Mutating a nanobody against a glyoxalase-like domain

The target, a glyoxalase-like domain from Mycobacteriaceae: MLSLVVLYVADLDSSRRFYELLGLDLVEERHEGGPVHYSAQLPGGTVLELYPSGDRSVTHTRLGFMVRDRAAVAAALRSAGFTVKRQSLAIDPDGSRVEITDAEAISQRETDGALSAGLGRDEVTWLDDGDRVERP

The starting binder, a nanobody of 120 residues: QVQLQESGGGLVQAGGSLRLSCAASGSIISGNTPGWYRQAPGKQRELVAAISPKGVTLYANSVKGRFTISRDNAANTVYLQMNSLKPEDTAVYYCNVAEALSDDDYEIYWGQGTQVTVSS

Backbone model:
Amino acid sequence: MLSLVVLYVADLDSSRRFYELLGLDLVEERHEGGPVHYSAQLPGGTVLELYPSGDRSVTHTRLGFMVRDRAAVAAALRSAGFTVKRQSLAIDPDGSRVEITDAEAISQRETDGALSAGLGRDEVTWLDDGDRVERP
Amino acid sequence: QVQLQESGGGLVQAGGSLRLSCAASGSIISGNTPGWYRQAPGKQRELVAAISPKGVTLYANSVKGRFTISRDNAANTVYLQMNSLKPEDTAVYYCNVAEALSDDDYEIYWGQGTQVTVSS
């Protein structure tokens, strides 16, 4: 089970702004003897961290995030000056590709209207209820 | 040609409340994702809140639980209710709408901004 992902980034503030717009709750941390970094717990318990790259190469990878409303996230990212292609493929500050997937079935089930932060950060099993039936 | 007009800003004491309104000159609120952004002196503009056509909201972590975005499609208007205001909330607040024209083409409309000043 994946428990930790670390992204080495050139500019902590730029990366923090980017990933916060996906709905992550990034918290500043410092471990004994290490650099200041940001940490967020993803739905399902995986931790994502942003570390300064220093002299090493920045992370260049591809990630996918499920969000409650892809159009809202794309609008927010574009309004902040980040590149989003096809309303679904964001480019993070270091060139990593971030796919944004709409978790439409989950947002319909959360109908109380008190939803905050348009992202189902704390729930991994949104799509398990009855809509997984026909997919090959 | 599309114009967004913010109103409701002003001076308020810490702990107070304000309600911002953003009126659009055309029918661009319906079907799109309007939002509120703010810029304090010497800082970059940052997201405060956005609301999708489905009513799904996105909030900056710093305002969760204190601010509420809402929309009235028939009135072409977006609102921001700001409660428990703090001096850190002092900024110019901008309404925007990001309109997707195609998969890779979009247009972003910004209002002129309204000042919110929270005194301690």

The site centered on a target helix bearing A75, A76, R78 and S79, with A71, A72 and V73 leading into it. Around these small or nonpolar residues and their polar neighbors lay the target's R68 and D69, its acidic D102 and E104, a loop carrying R86 and Q87, and a patch from R17 to D25. The nanobody met this surface with its three CDR loops and part of its framework.

All structures and binding effects here were predicted, not measured, and could be mistaken. Residues are numbered sequentially along each chain, not by an antibody scheme. Every mutation was in the binder, and each design was compared with its parent, the best design up to that point.

Design 1. With T to Q at position 33 and T to P at position 57, the binder was predicted to bind the target far less readily. In the parent, T33 of CDR1 rested against the target's A72 and A75, while T57 of CDR2 only grazed the target's R68. No reliable complex emerged for the mutant. A long, polar glutamine may fit poorly against two alanines, and proline restricts the backbone, but this pair could not separate those effects. Neither mutation was kept.

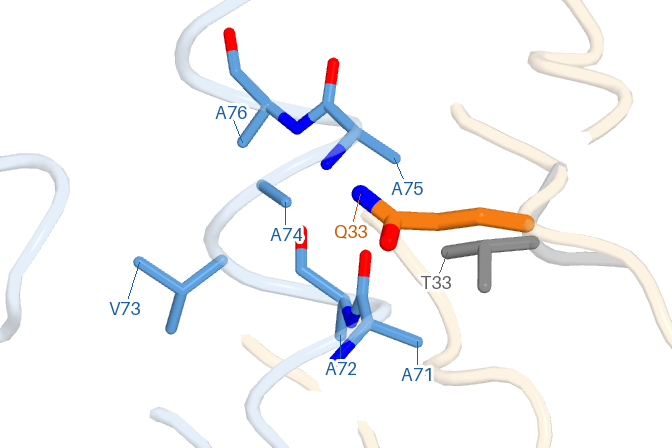
T to Q at position 33 near target A72 and A75, overlaid on the parent's pose, with the old side chain gray, the new one orange and target residues blue. These views use one predicted model apiece and draw its polar contacts as dashes; the description keeps to bonds found in a majority of the models.

Design 2. For K to E at position 54 and D to S at position 103, predicted binding got much worse. The binder's K54 had formed a salt bridge with the target's E104. Its D103, in CDR3, had used its backbone to hydrogen-bond with the target's R78 and R86, and also lay against R86. The mutant could not be placed with confidence. Reversing a charge beside an acidic residue was a plausible cause, as was removing an acid near arginines. The parent stayed.

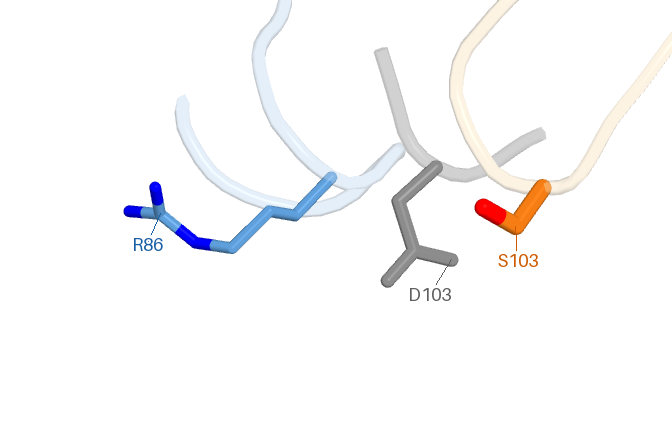
D to S at position 103 near target R86, overlaid on the parent's pose.

Design 3. Relative to the parent, D to S at position 104 and I to V at position 108 weakened the predicted association. The binder's D104 had leaned on the target's R86 and hydrogen-bonded to its backbone, whereas serine made no lasting contact. Binder I108 had rested on the target's R78, but valine merely brushed R78 and S79, and the binder settled differently. Both shorter side chains apparently lost their reach, and both were discarded.

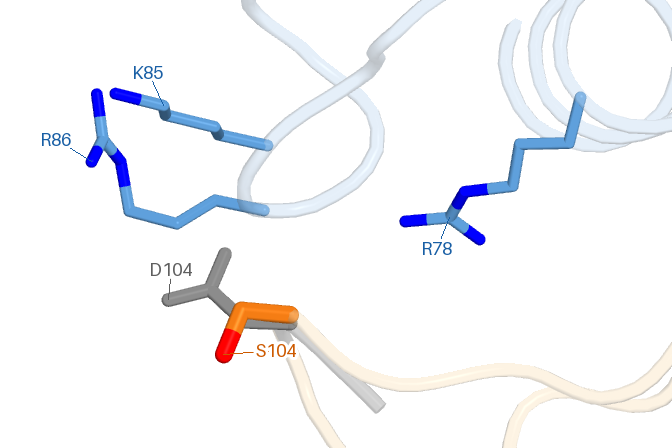
D to S at position 104, with target R78, K85 and R86.

Design 4. Given S to G at position 52 and A to L at position 100, the binder was expected to bind more readily. Glycine gave up serine's hydrogen bond to the target's D69, while leucine lay against the target's Q87, which alanine had hardly reached. The binder moved: its P53 met target A71 and its K54 gained a backbone hydrogen bond to target D69, though its D103 lost the backbone bond to target R86. Either extra room in CDR2 or extra surface in CDR3 could have helped. This design became the parent.

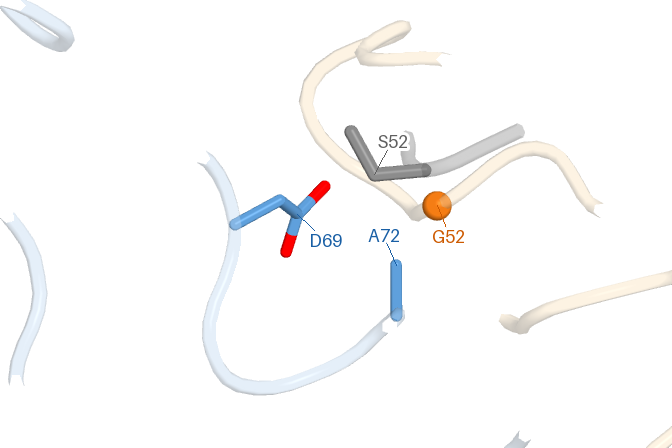
S to G at position 52, with target D69 and A72.

Design 5. When it came to K to N at position 54 and L to F at position 58, computed binding got much worse. In this parent, K54 lay along the target's D69 and formed a salt bridge with its D102. Asparagine hydrogen-bonded to D69 but could not replace the charge pair. Phenylalanine kept leucine's contacts with target A72 and V73 and added D69, and binder T57 gained a backbone bond to target R68. The lost charge or the bulkier ring may have outweighed these additions. Both mutations were dropped.

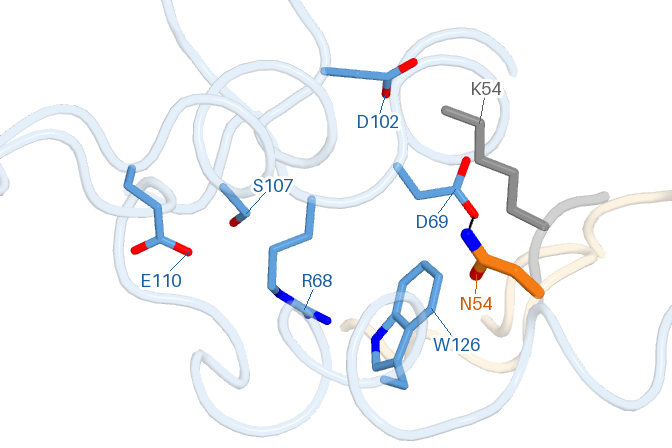
K to N at position 54, with target residues including R68, D69 and D102.

Design 6. Against the parent, L to G at position 58 and L to F at position 100 greatly weakened the modelled association. The binder's L58 had covered the target's A72 and V73, and its L100 had touched the target's Q87. The mutant gave no trustworthy arrangement to inspect. Glycine presumably left a nonpolar patch uncovered, although the ring at 100 could also have interfered. The parent was retained.

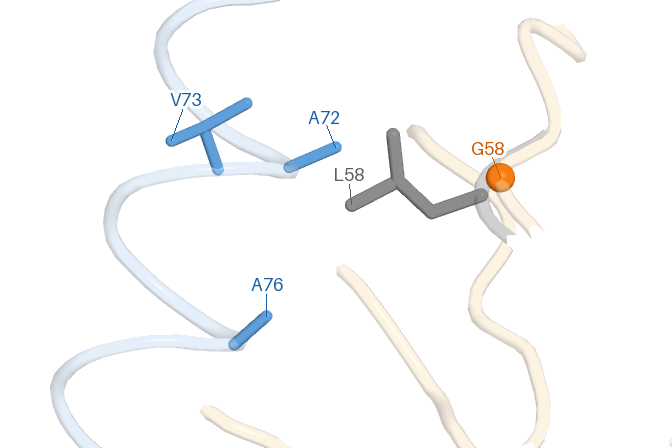
L to G at position 58 near target A72, V73 and A76, overlaid on the parent's pose.

Design 7. With L to N at position 100 and E to R at position 107, the binder was predicted to bind about as before. Asparagine stayed against the target's Q87 and added hydrogen bonds to it and to target R78. Neither residue at 107 engaged the target consistently. New hydrogen bonds need not bring a gain, since polar groups must give up bonds to water to form them. The mutations were not carried forward.

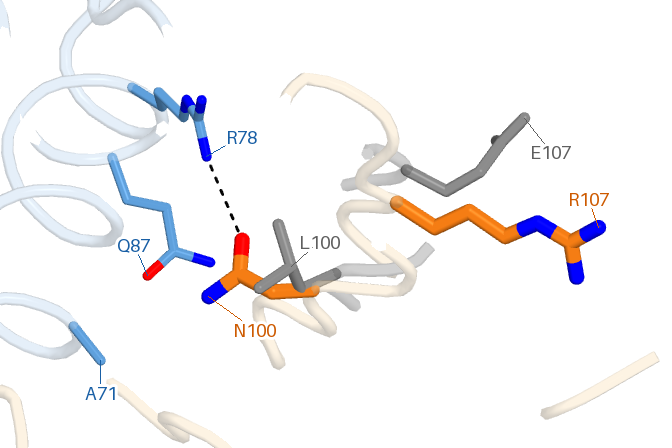
L to N at position 100 and E to R at position 107, with target A71, R78 and Q87.

Design 8. For D to L at position 103, predicted binding got worse. Leucine scarcely reached the target's R86, and the backbone hydrogen bond to target R78 disappeared. Gains elsewhere, including a salt bridge from binder K54 to target E104, did not compensate. Aspartate probably suited these positive surroundings and helped shape the loop, showing how a side chain can matter even when the backbone makes the bond. D103 stayed.

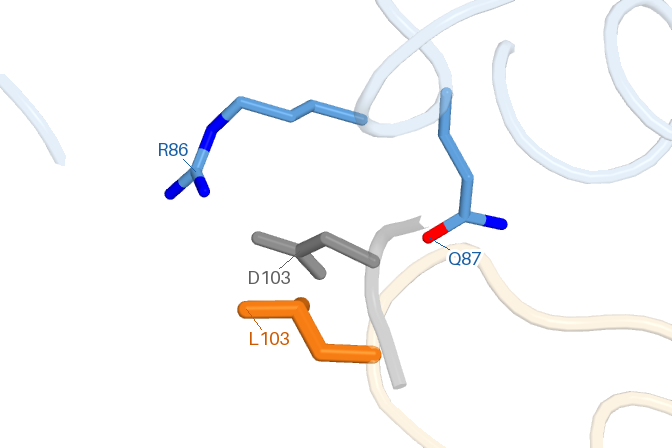
D to L at position 103, with target R86 and Q87.

Design 9. Relative to the parent, I to V at position 108 weakened the predicted association. Valine lost isoleucine's contact with the target's R78 and only skimmed its S79. Arginine has a hydrocarbon stem that nonpolar groups can cover, and one carbon fewer seemed enough to fall short of it. This mutation may therefore explain part of the loss in design 3. I108 was kept.

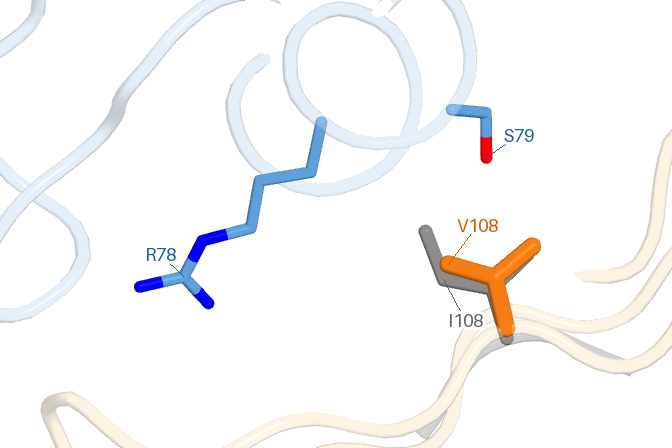
I to V at position 108, with target R78 and S79.

Design 10. Carrying L to Y at position 58, the binder was expected to bind less readily. Tyrosine still met the target's A72 and V73 and also reached its D128, while binder K54 gained a salt bridge to target E104. These contacts did not explain the loss. Together with the phenylalanine and glycine designs, the result suggested a preference for a medium-sized aliphatic side chain here. L58 remained.

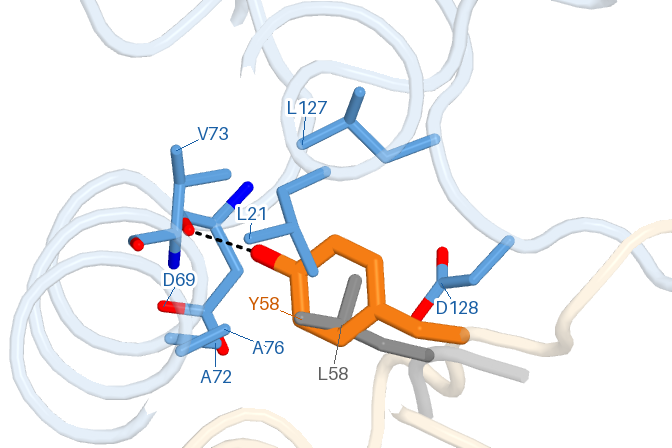
L to Y at position 58, with target residues including A72, V73 and D128.

Design 11. As for A to V at position 98, computed binding got better. Both side chains sat against the target's A75, and the only other change was that binder T33 lost touch with target A72. Valine's two extra carbons probably filled the space over the small, nonpolar alanine more snugly, improving an existing contact. This design became the parent.

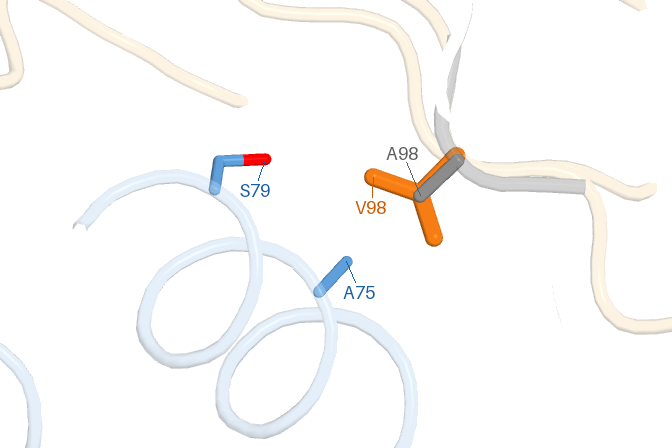
A to V at position 98, with target A75 and S79.

Design 12. Compared with the parent, Y to G at position 59 and Y to L at position 106 weakened the modelled association. Position 59 had no persistent target contact either way, and leucine at 106 still lay against the target's R78. An aromatic face may suit arginine's flat, charged end better than leucine does, or glycine may have loosened CDR2. Neither mutation was adopted.

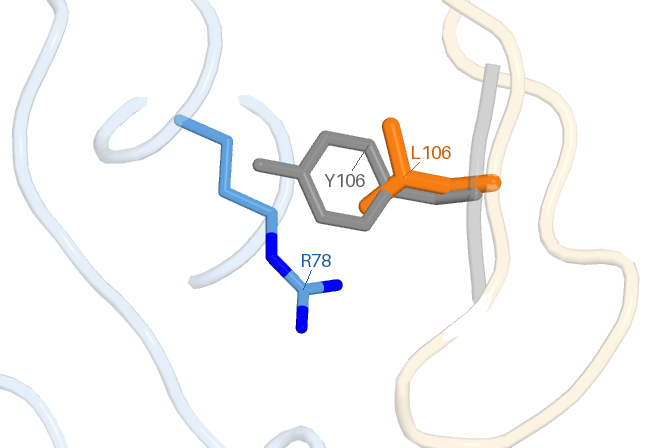
Y to L at position 106, with target R78.

Design 13. With S to A at position 30, the binder was predicted to bind much as before. Neither side chain at this CDR1 position engaged the target, so removing the hydroxyl presumably had little to disturb. The parent stayed.

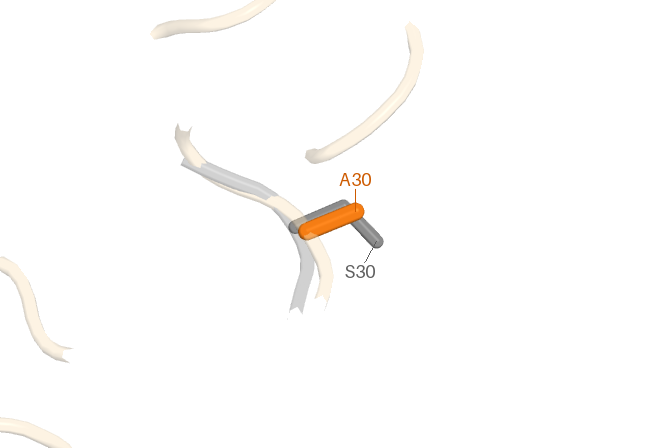
S to A at position 30, with no target residue near enough to draw.

Design 14. For I to V at position 28 together with S to A at position 30, predicted binding stayed about where it was. Both positions lacked stable target contacts before and after. The same trimming that was costly at position 108 seemed harmless away from the interface. Neither mutation was kept.

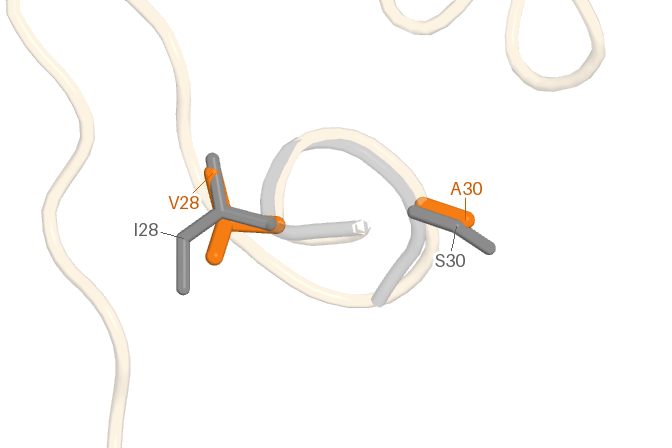
I to V at position 28 and S to A at position 30, with no target residue near enough to draw.

Design 15. Relative to the parent, Y to H at position 106 and I to V at position 108 weakened the computed association. Histidine remained against the target's R78, but valine again lost it. Binder D103 traded its backbone bond with target R78 for one with R86, and binder D104 no longer leaned on R86. Since valine had been unfavorable alone, histidine's share was uncertain. The parent was retained.

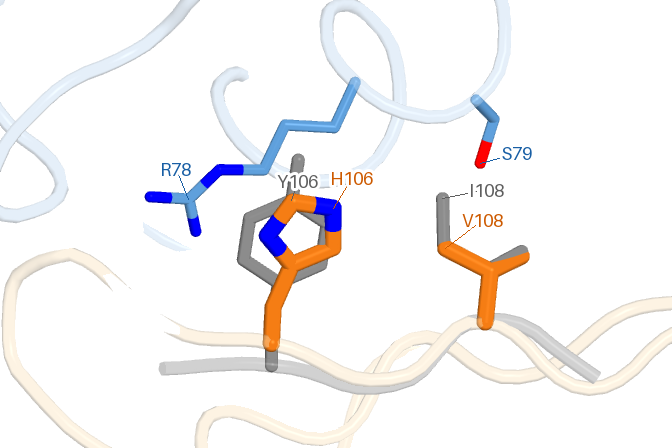
Y to H at position 106 and I to V at position 108, with target R78 and S79.

Design 16. Given V to L at position 56 and Y to D at position 106, the binder was expected to bind less readily. Leucine kept valine's contacts with the target's R68 and D69, and aspartate stayed against the target's R78 while adding a salt bridge. An exposed charge pair may have been worth less than tyrosine's broad ring, though the larger residue at 56 could also have been responsible. Both were discarded.

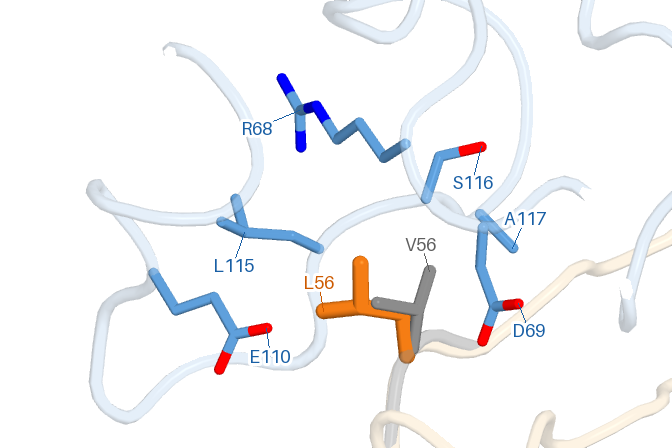
V to L at position 56, with the parent overlaid on the new pose and target residues including R68 and D69.

Design 17. When it came to G to A at position 52 and T to P at position 57, predicted binding got better. Alanine nestled against the target's A71 and A72, where glycine had made only glancing contact. Proline, like threonine, did not hold the target but may have stiffened CDR2. Binder L47 gained target A76 and binder N61 engaged target L24 and D25, while binder P53, K54 and V56 lost some contact around target D69 and A71. Neither mutation could be credited alone, but proline's presence here cast suspicion on the glutamine in design 1. This design became the parent.

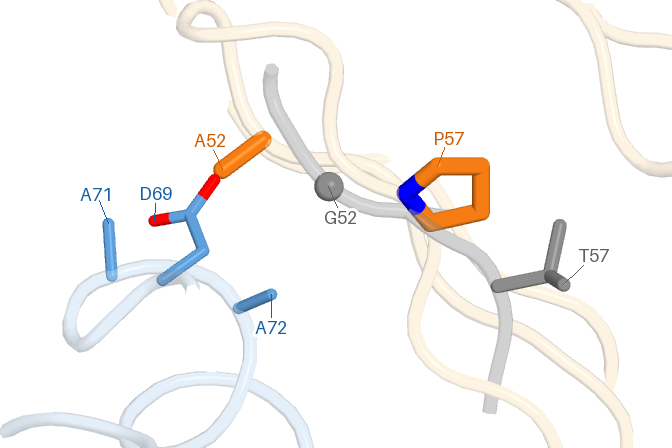
G to A at position 52 and T to P at position 57, with target D69, A71 and A72.

Design 18. Against the parent, V to A at position 98 and L to N at position 100 weakened the predicted association. Alanine still touched the target's A75, and asparagine again hydrogen-bonded to the target's R78 and Q87. Binder A52 slid from target A71 and A72 toward D69. Designs 7 and 11 pointed to the loss of valine as the likelier cause. The parent stayed.

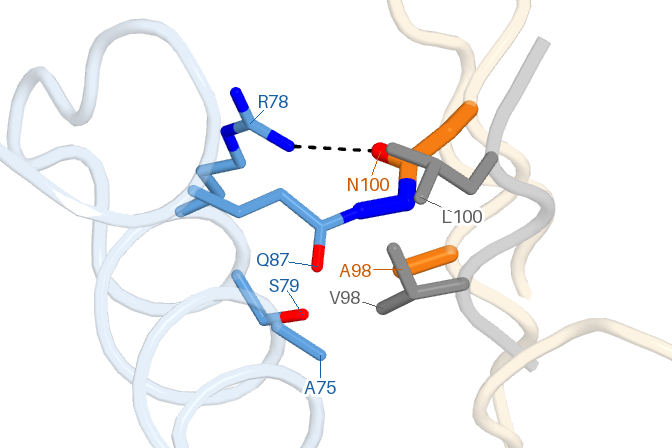
V to A at position 98 and L to N at position 100, with target A75, R78, S79 and Q87.

The best overall was design 17: QVQLQESGGGLVQAGGSLRLSCAASGSIISGNTPGWYRQAPGKQRELVAAIAPKGVPLYANSVKGRFTISRDNAANTVYLQMNSLKPEDTAVYYCNVVELLSDDDYEIYWGQGTQVTVSS

It carried S to A at position 52, T to P at position 57, A to V at position 98 and A to L at position 100. Its interface was modelled with confidence, and it was predicted to bind far better than the start.

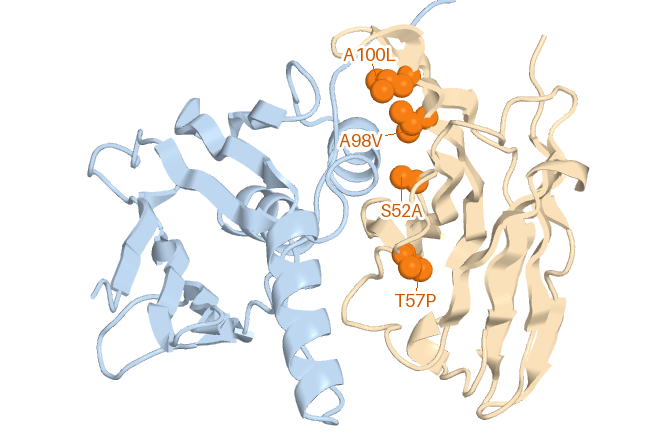
The whole final complex, with the target pale blue, the binder pale orange and side chains that differ from the start as orange spheres.

The predictions favored close-fitting, nonpolar side chains over the target's A71, A72, V73 and A75: alanine at binder position 52 (tested alongside proline at 57), leucine at 58 and valine at 98. Around the target's R78 and R86, they favored isoleucine at 108 and aspartate at 103. Paired mutations also supported, less firmly, aspartate at 104, tyrosine at 106 and a positive lysine at 54 facing the target's D102 and E104. Position 100 appeared to accept leucine or asparagine against target Q87. The binder's Y37, N96 and W110 at target S79, and its Q44, L47 and N61 along the patch from target R17 to D25, completed the interface but were never varied.

The changes to avoid, by these predictions, were aromatic rings or glycine at 58, shorter side chains at 98 or 108, loss of the charges at 54 and 103, and probably glutamine at 33. A new hydrogen bond or salt bridge was no guarantee of stronger predicted binding on this target, where the fit of the side chain seemed to count for more.